Interviewer: The starting design is a 69-residue minibinder against a bacterial GIY-YIG domain-containing protein.

The binder's sequence: QNGELIEIQLSLRVRVRREGRLPPAPVQTSPVRVTPEERERVIEELRRKHVAMMARIEGVEEIEMRVRQ

The target's sequence: MTQRNDPQSWYVYILQCSDRSLYTGIAKDLEKRVAQHNSGTGAKYTRGRTPVELVFVEGMRCHGDALRRECQIKRMSLAQKRKIIEAATF

Modelled complex:
């Protein structure tokens, strides 16, 4: 259970779908959100593209920061997204 | 006072321990500013939060954390 006084309570994430496409989203409860995607109740885009795999996570200070970061990532090309995923891995 | 603050950032590497598969997700945190006195407490708080979240995700078996300052 997430404590209300945690300094970073939102996550921005990227999923790789079964067709290898990338989906960007935000969530407070990342485990629950990923499970929703894999059960087919998460988003229209990921429905029919399961299973999905979490390939990038960034903890954000607040909801507004998460929304701004999500927008930034959605504007990235596929190559740019792959670069941030690869850089964060090592 | 802000003049005594240091900036820290946590990074986590998440490994899936099946058949040599690479970790599914790196995790980064937004940088935070802390006093030197509260640095260790904040690192532990953030570690617990993010490690606990990642450990609940199916397939995660090993988590490595690094702190940048």
């Amino acid at each position: 259970m997430t404590q209300r006084n945690d300094p970073q309570s939102w996550y921005v994430y990227i999923l790789q779908c079964s067709d290898r496409s990338l989906y960007t989203g935000i969530a407070k409860d990342l485990e629950k959100r990923v499970a929703q995607h894999n059960s087919g109740t998460g988003a229209k885009y990921t429905r029919g593209r399961t299973p999905v795999e979490l390939v990038f996570v960034e903890g954000m200070r607040c909801h507004g920061d998460a929304l701004r970061r999500e927008c930034q990532i959605k504007r990235m090309s596929l190559a740019q997204k792959r670069k941030i995923i690869e850089a964060a891995t090592f | 006072q802000n003049g005594e603050l240091i900036e820290i950032q946590l990074s986590l590497r998440v490994r899936v321990r099946r058949e040599g598969r690479l970790p599914p997700a790196p995790v980064q945190t937004s940088p935070v500013r802390v006093t030197p006195e509260e640095r260790e407490r904040v690192i532990e708080e953030l570690r617990r939060k993010h490690v606990a979240m990642m450990a609940r995700i199916e397939g995660v078996e090993e988590i490595e954390m690094r702190v940048r300052q």

How does the binder sit?

Designer: The predictions give it no reliable placement on the target. All structures and outcomes here come from computation, not experiment.

Interviewer: Is binding predicted to be weaker or stronger with T29->Y in the binder's second strand and R56->N in its helix?

Designer: Neither original residue has dependable contacts, and predicted binding is weaker. The variant also lacks a settled position, so contacts can't explain the drop. The starting design stays.

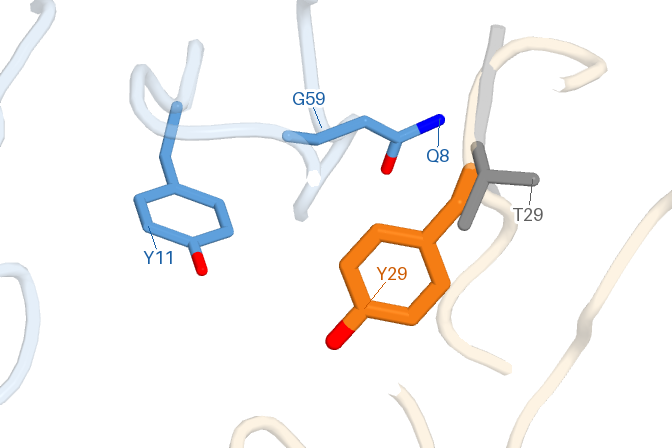
T29->Y near target Q8, Y11 and G59, with the old side chain gray, the new one orange and target residues blue. In every panel, a dashed line is a polar contact in that particular model; only those that persist from model to model count as bonds in the text.

Interviewer: Do P26->Y and V27->G, both in the second strand, push predicted affinity up or down?

Designer: Neither starts with a definite partner, and the prediction goes down, with the placement still uncertain. Losing a rigid proline and a strand-favoring valine may loosen this segment, but their effects can't be separated. Neither is kept.

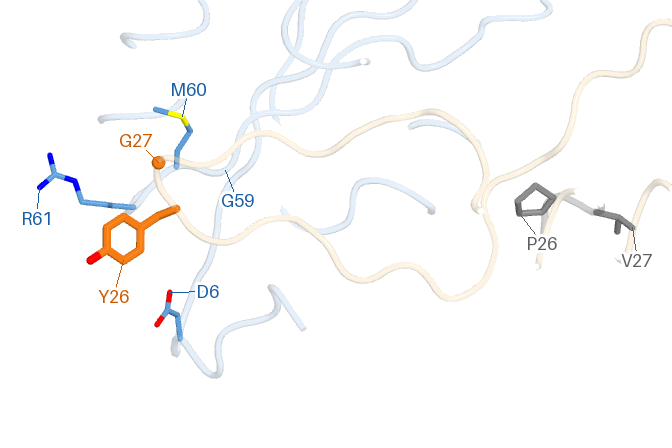
P26->Y and V27->G near target G59, M60 and R61, with the old binder laid onto the new pose.

Interviewer: How should S11->F, at a first-strand serine with no established contacts, rank against the starting design?

Designer: Far above it in predicted binding. The binder now takes a definite position, with its F11 against target A88 and F90. A large aromatic ring probably supplies a hydrophobic anchor that serine cannot. This becomes the best design so far.

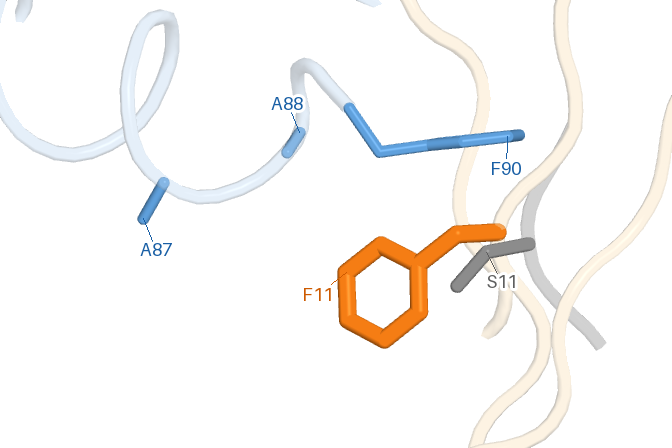
S11->F beside target A87, A88 and F90.

Interviewer: Weaker or stronger in the predictions: the binder with L46->E, where the helix leucine rests against target Q8?

Designer: Neither; predicted binding is about the same. The glutamate only grazes target R61, and contacts elsewhere are both gained and lost. The leucine seems to contribute little, but the substitution isn't carried forward.

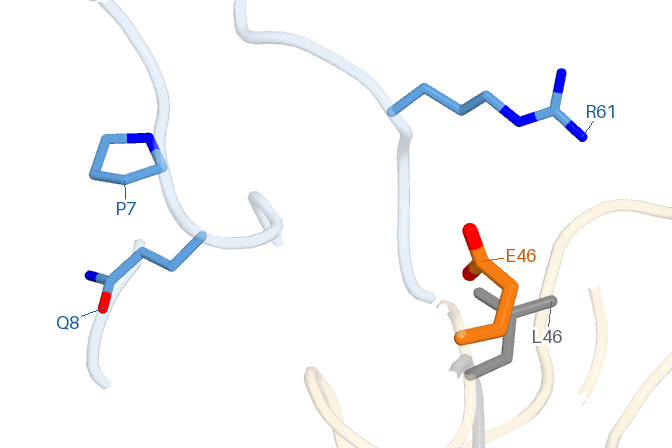
L46->E with target P7, Q8 and R61.

Interviewer: I'd welcome your opinion on whether F11->Y with R68->W moves expected affinity up or down.

Designer: Binder F11 lies against target A88 and F90, while binder R68, in the fourth strand, has no consistent partner. Expected affinity goes far down, and the binder loses its defined position. Tyrosine's hydroxyl may suit that nonpolar patch poorly, though the tryptophan could also be responsible. Both are dropped.

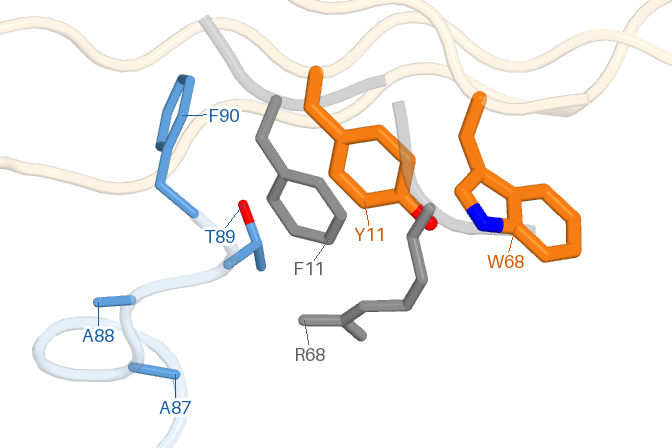
F11->Y and R68->W with target A87, A88, T89 and F90.

Interviewer: Where does Q28->Y with L46->A rank against the best design so far?

Designer: Binder Q28, in the second strand, touches target F56 and E58 and makes backbone hydrogen bonds with target V57 and G59. Binder L46 meets target Q8. The variant ranks far below in predicted binding, with no dependable placement. Since position 46 tolerates glutamate, I suspect the bulky tyrosine disturbs the strand pairing, but this trial doesn't isolate it.

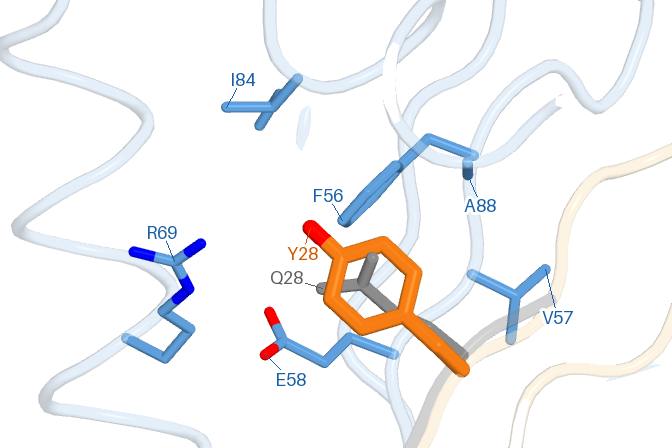
Q28->Y among target F56, V57, E58 and A88.

Interviewer: Is modelled binding weaker or stronger with P23->R and Q28->N, both in the second strand?

Designer: The proline has no lasting contact, and the glutamine pairs with the target's strand. Modelled binding is much stronger. Binder R23 forms a salt bridge with target E53, while binder N28 keeps the glutamine's contacts. The new charge pair is a plausible reason, although the substitutions come together. Both are carried forward, alongside binder F11.

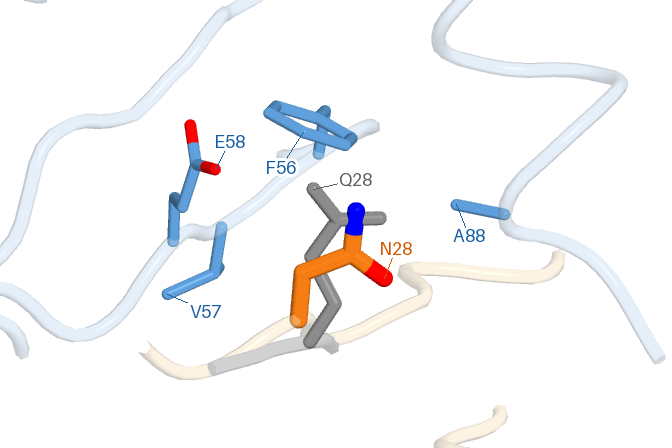
Q28->N beside target F56, V57, E58 and A88.

Interviewer: Binder T29 only brushes target Q8 and G59. Does T29->I push predicted affinity up or down?

Designer: Neither direction, it seems from the prediction. Isoleucine settles against target Q8, and binder K49 gains hydrogen bonds to the target's backbone, but binder R13 loses its bond to target F90. Such gains and losses may cancel. The threonine stays.

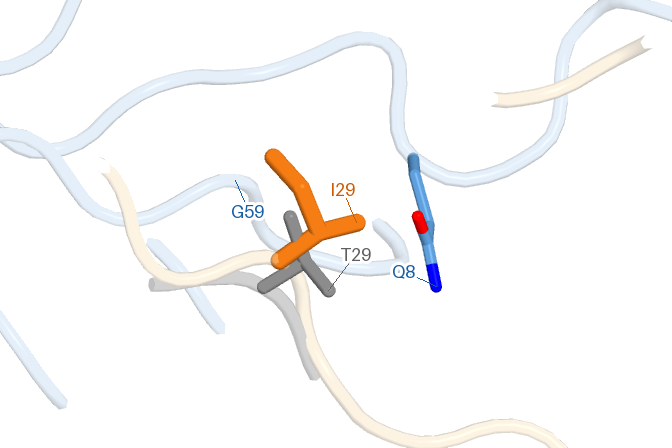
T29->I next to target Q8 and G59.

Interviewer: How should I57->K rank? That loop isoleucine sits against target L30 and E31.

Designer: Far below the best design so far in predicted binding, and the binder no longer docks convincingly. Lysine might look like a partner for the target's glutamate, but the compact hydrophobic contact with its leucine probably matters more.

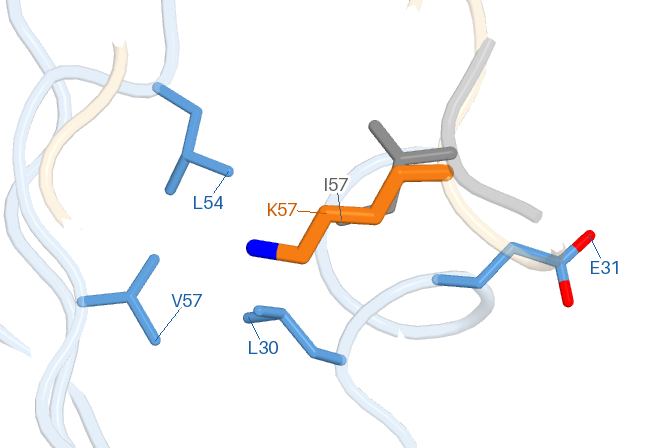
I57->K near target L30, E31, L54 and V57, with the variant laid onto the earlier design's pose.

Interviewer: Weaker or stronger, as computed: the binder with E45->Y and H50->I in its helix?

Designer: Binder E45 just reaches target P7, while binder H50 lies against target Q8 and Y11 and hydrogen-bonds to both. Computed binding is much weaker. The new tyrosine touches target D6 and P7 and hydrogen-bonds to the aspartate, but the isoleucine finds no steady partner. The added contacts apparently don't make up for those lost.

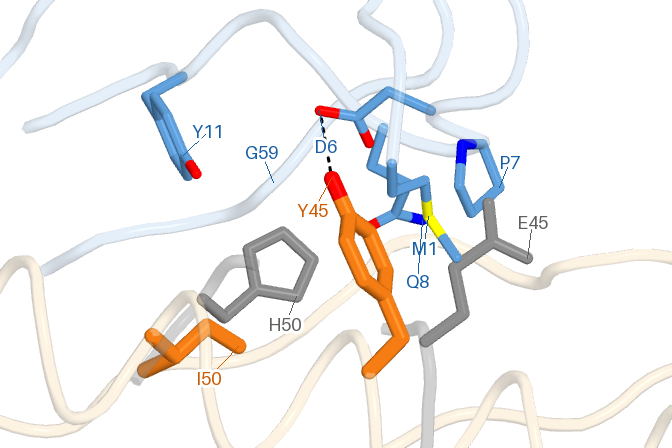
H50->I and E45->Y with target D6, P7, Q8 and Y11.

Interviewer: And does H50->I alone send predicted affinity up or down?

Designer: Far down in the prediction, which isolates the histidine's importance. Its hydrogen bonds and packing with target Q8 and Y11 disappear again. Isoleucine has neither a flat ring nor polar side-chain atoms, so hydrophobicity alone seems insufficient here.

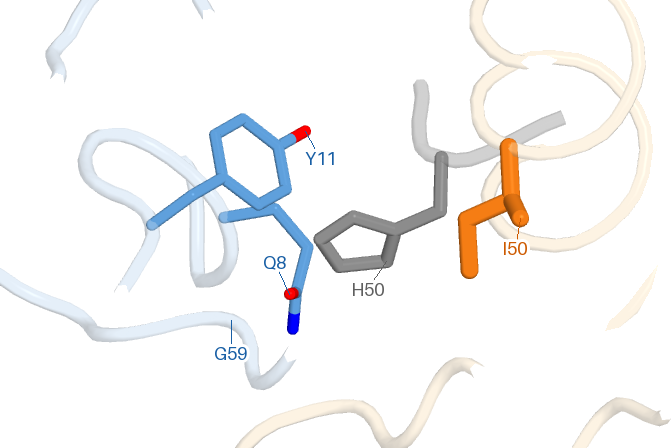
H50->I beside target Q8, Y11 and G59.

Interviewer: How does P26->I with K49->L compare with the best design so far?

Designer: Binder P26 pairs its backbone with target V57 and touches target A88 and T89. Binder K49, in the helix, lies along target D6 and P7, forming a salt bridge with the aspartate. The variant ranks below in predicted binding. The isoleucine adds a backbone bond to target V55 and contacts target F56, I85 and A88, but the leucine merely skims target Q8. Losing the salt bridge may outweigh the extra packing, though either substitution could be at fault.

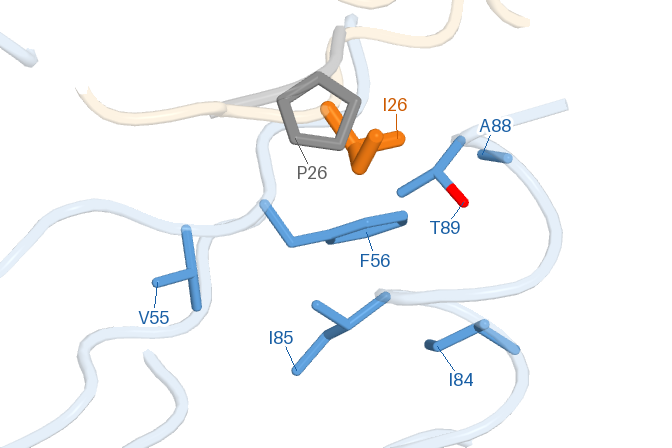
P26->I among target V55, F56, I85, A88 and T89.

Interviewer: Back at the isoleucine beside target L30 and E31, is I57->R expected to bind more weakly or more strongly?

Designer: Much more weakly, by prediction. The arginine forms a salt bridge with target E53 and hydrogen-bonds to the backbone of target L54, while binder R23 loses its own bridge to that glutamate. The arginines may compete, but lysine's result suggests a shared cause: a long, charged side chain is a poor replacement for this hydrophobic contact.

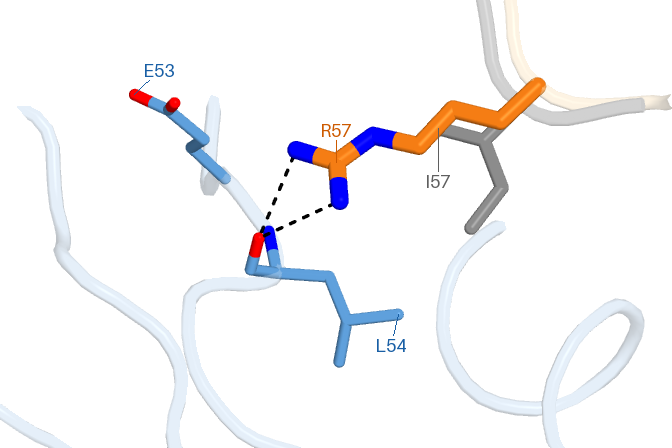
I57->R with target E53 and L54, with the old binder laid onto the new pose.

Interviewer: Which way does expected affinity move with R18->E and H50->M?

Designer: Binder R18, in the first strand, hydrogen-bonds to target N38 and the backbone of target V52, and binder H50 holds target Q8 and Y11. Expected affinity falls steeply, leaving no trustworthy pose. Glutamate might be repelled by nearby target E53, and methionine is unlikely to replace the histidine's hydrogen bonds. Either could explain it.

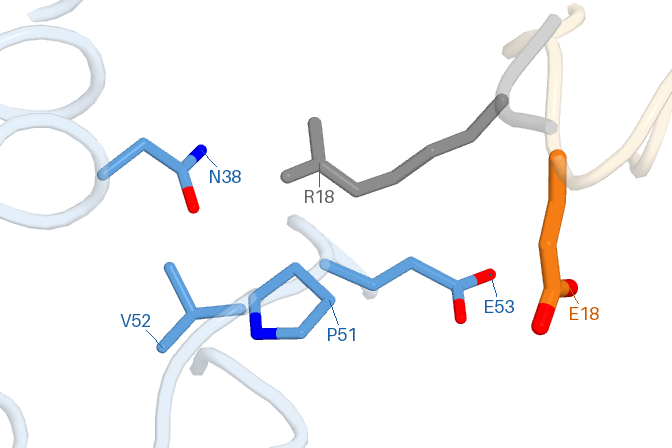
R18->E near target N38, V52 and E53, with the variant laid onto the earlier design's pose.

Interviewer: How would you rank R13->F? That first-strand arginine leans on target F90 and hydrogen-bonds to its backbone.

Designer: Far below the best design so far in modelled binding. Phenylalanine touches target T89 and F90, but the hydrogen bond is gone. The target's chain ends there, so a positively charged hydrogen-bond donor may suit it better than another ring.

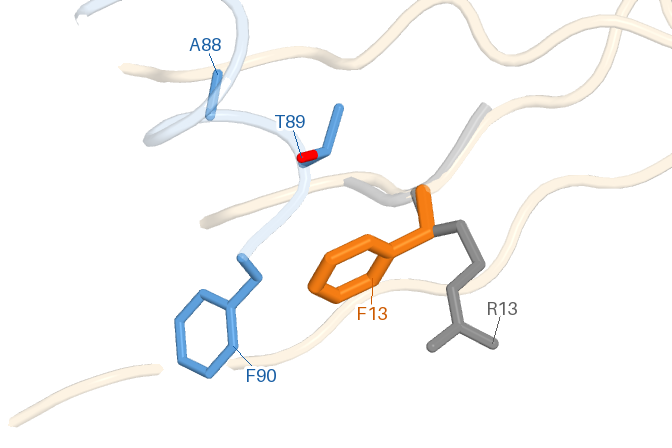
R13->F beside target A88, T89 and F90.

Interviewer: Is predicted binding weaker or stronger with V27->L and R66->E?

Designer: Binder V27 rests on target V57, and binder R66, in the fourth strand, on target F90. Predicted binding is much weaker. Leucine keeps the valine's contact and also reaches target Y11, but glutamate has no stable partner, and several second-strand contacts vanish. The larger leucine might shift that strand, or the negative charge might be unwelcome near the target's terminus.

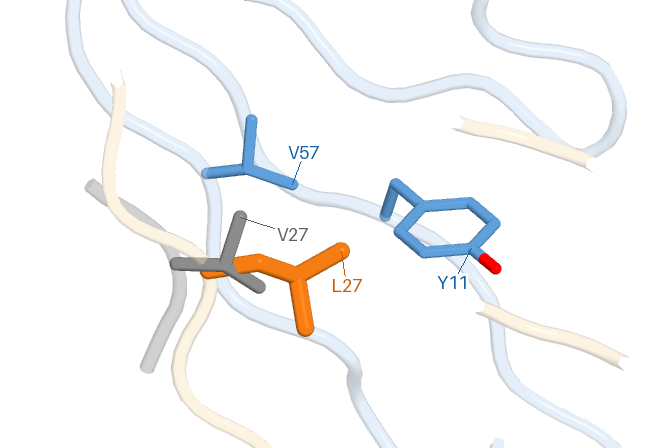
V27->L with target Y11 and V57.

Interviewer: Do P26->F and N28->L take computed affinity up or down?

Designer: Both original residues pair with the target's strand; the proline also touches target A88 and T89, and the asparagine target F56 and E58. Computed affinity goes far down, yet both replacements keep those partners, so the local contacts don't explain it. Losses elsewhere, including binder R13's hydrogen bond to target F90, may reflect a shifted fit.

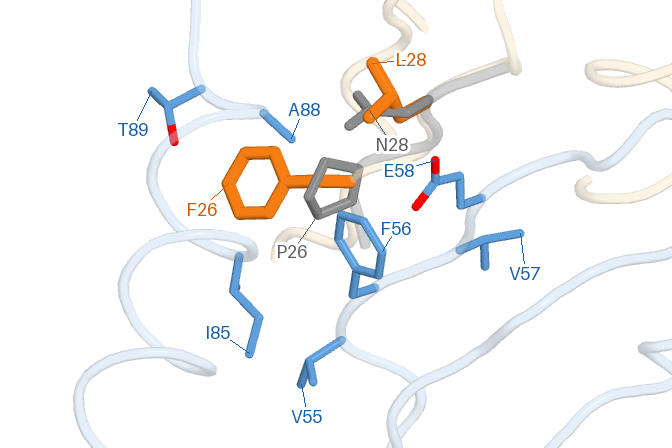
P26->F and N28->L among target F56, V57, E58, A88 and T89.

Interviewer: How should N28->Q with T29->I rank against the best design so far?

Designer: The asparagine lies against target F56 and E58, while the threonine hardly reaches target Q8 and G59. The variant ranks above in predicted binding. Glutamine preserves the backbone pairing, adds a hydrogen bond to target E58 and reaches target A88; isoleucine only grazes target G59. Because T29->I alone changes little, the longer glutamine probably supplies the gain, at least with isoleucine beside it. Both are kept.

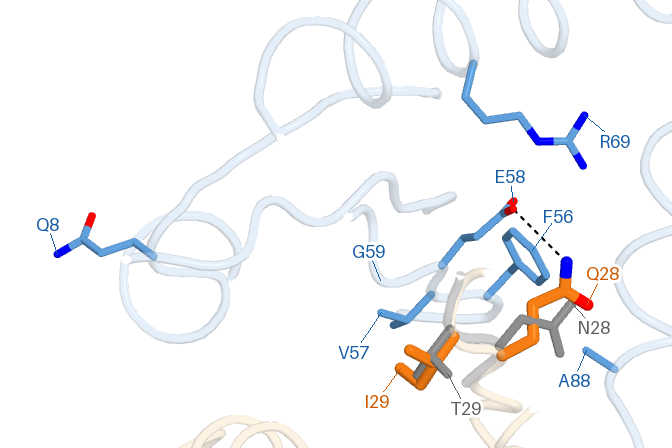
N28->Q and T29->I with target Q8, F56, E58, G59 and A88.

Interviewer: Which design is best overall?

Designer: That one, which is predicted to bind far better than the start. It carries S11->F, P23->R and T29->I, with position 28 back at its original glutamine.

Its sequence: QNGELIEIQLFLRVRVRREGRLRPAPVQISPVRVTPEERERVIEELRRKHVAMMARIEGVEEIEMRVRQ

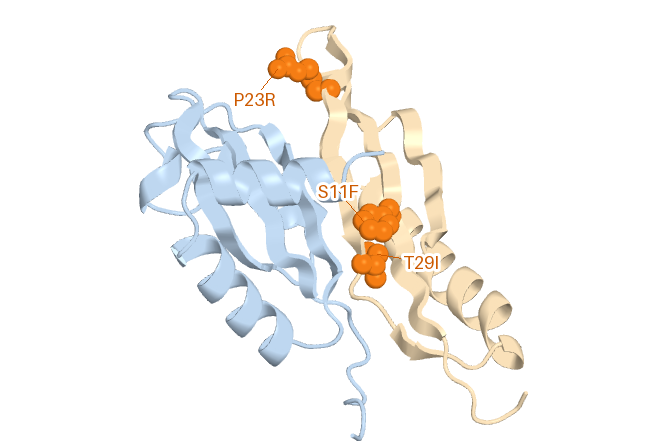
The whole final complex, with the target pale blue, the binder pale orange and side chains that differ from the start as orange spheres.

Interviewer: What does this target want from a binder?

Designer: The predictions favor a binder strand that pairs with target V57 and G59 through the backbone at positions 26, 28 and 30. Along it, they prefer proline at 26, valine at 27 and an amide at 28, especially a glutamine that reaches target E58. Arginine at 23 supplies a charge partner for target E53.

Around target F90, they favor phenylalanine at binder position 11 for packing and arginine at 13 for hydrogen bonding. Elsewhere, they favor histidine at 50 against target Y11 and hydrophobic isoleucine at 57 against target L30. Those four preferences have the clearest support, each coming from single substitutions.

The modelled interface also has binder M53 and M54 against target Y11 and L30, binder R56 bridging to target D29 and E31, binder R18 bonding to target V52, and binder R66 against target F90, though no trial isolates these.

The predictions argue against positive charge at 57 and against trading the hydrogen bonds at 13 or 50 for hydrophobic side chains. More tentatively, since the evidence comes from paired substitutions, they favor avoiding glutamate at 18 and 66 and bulkier hydrophobic or aromatic residues at 26 through 28.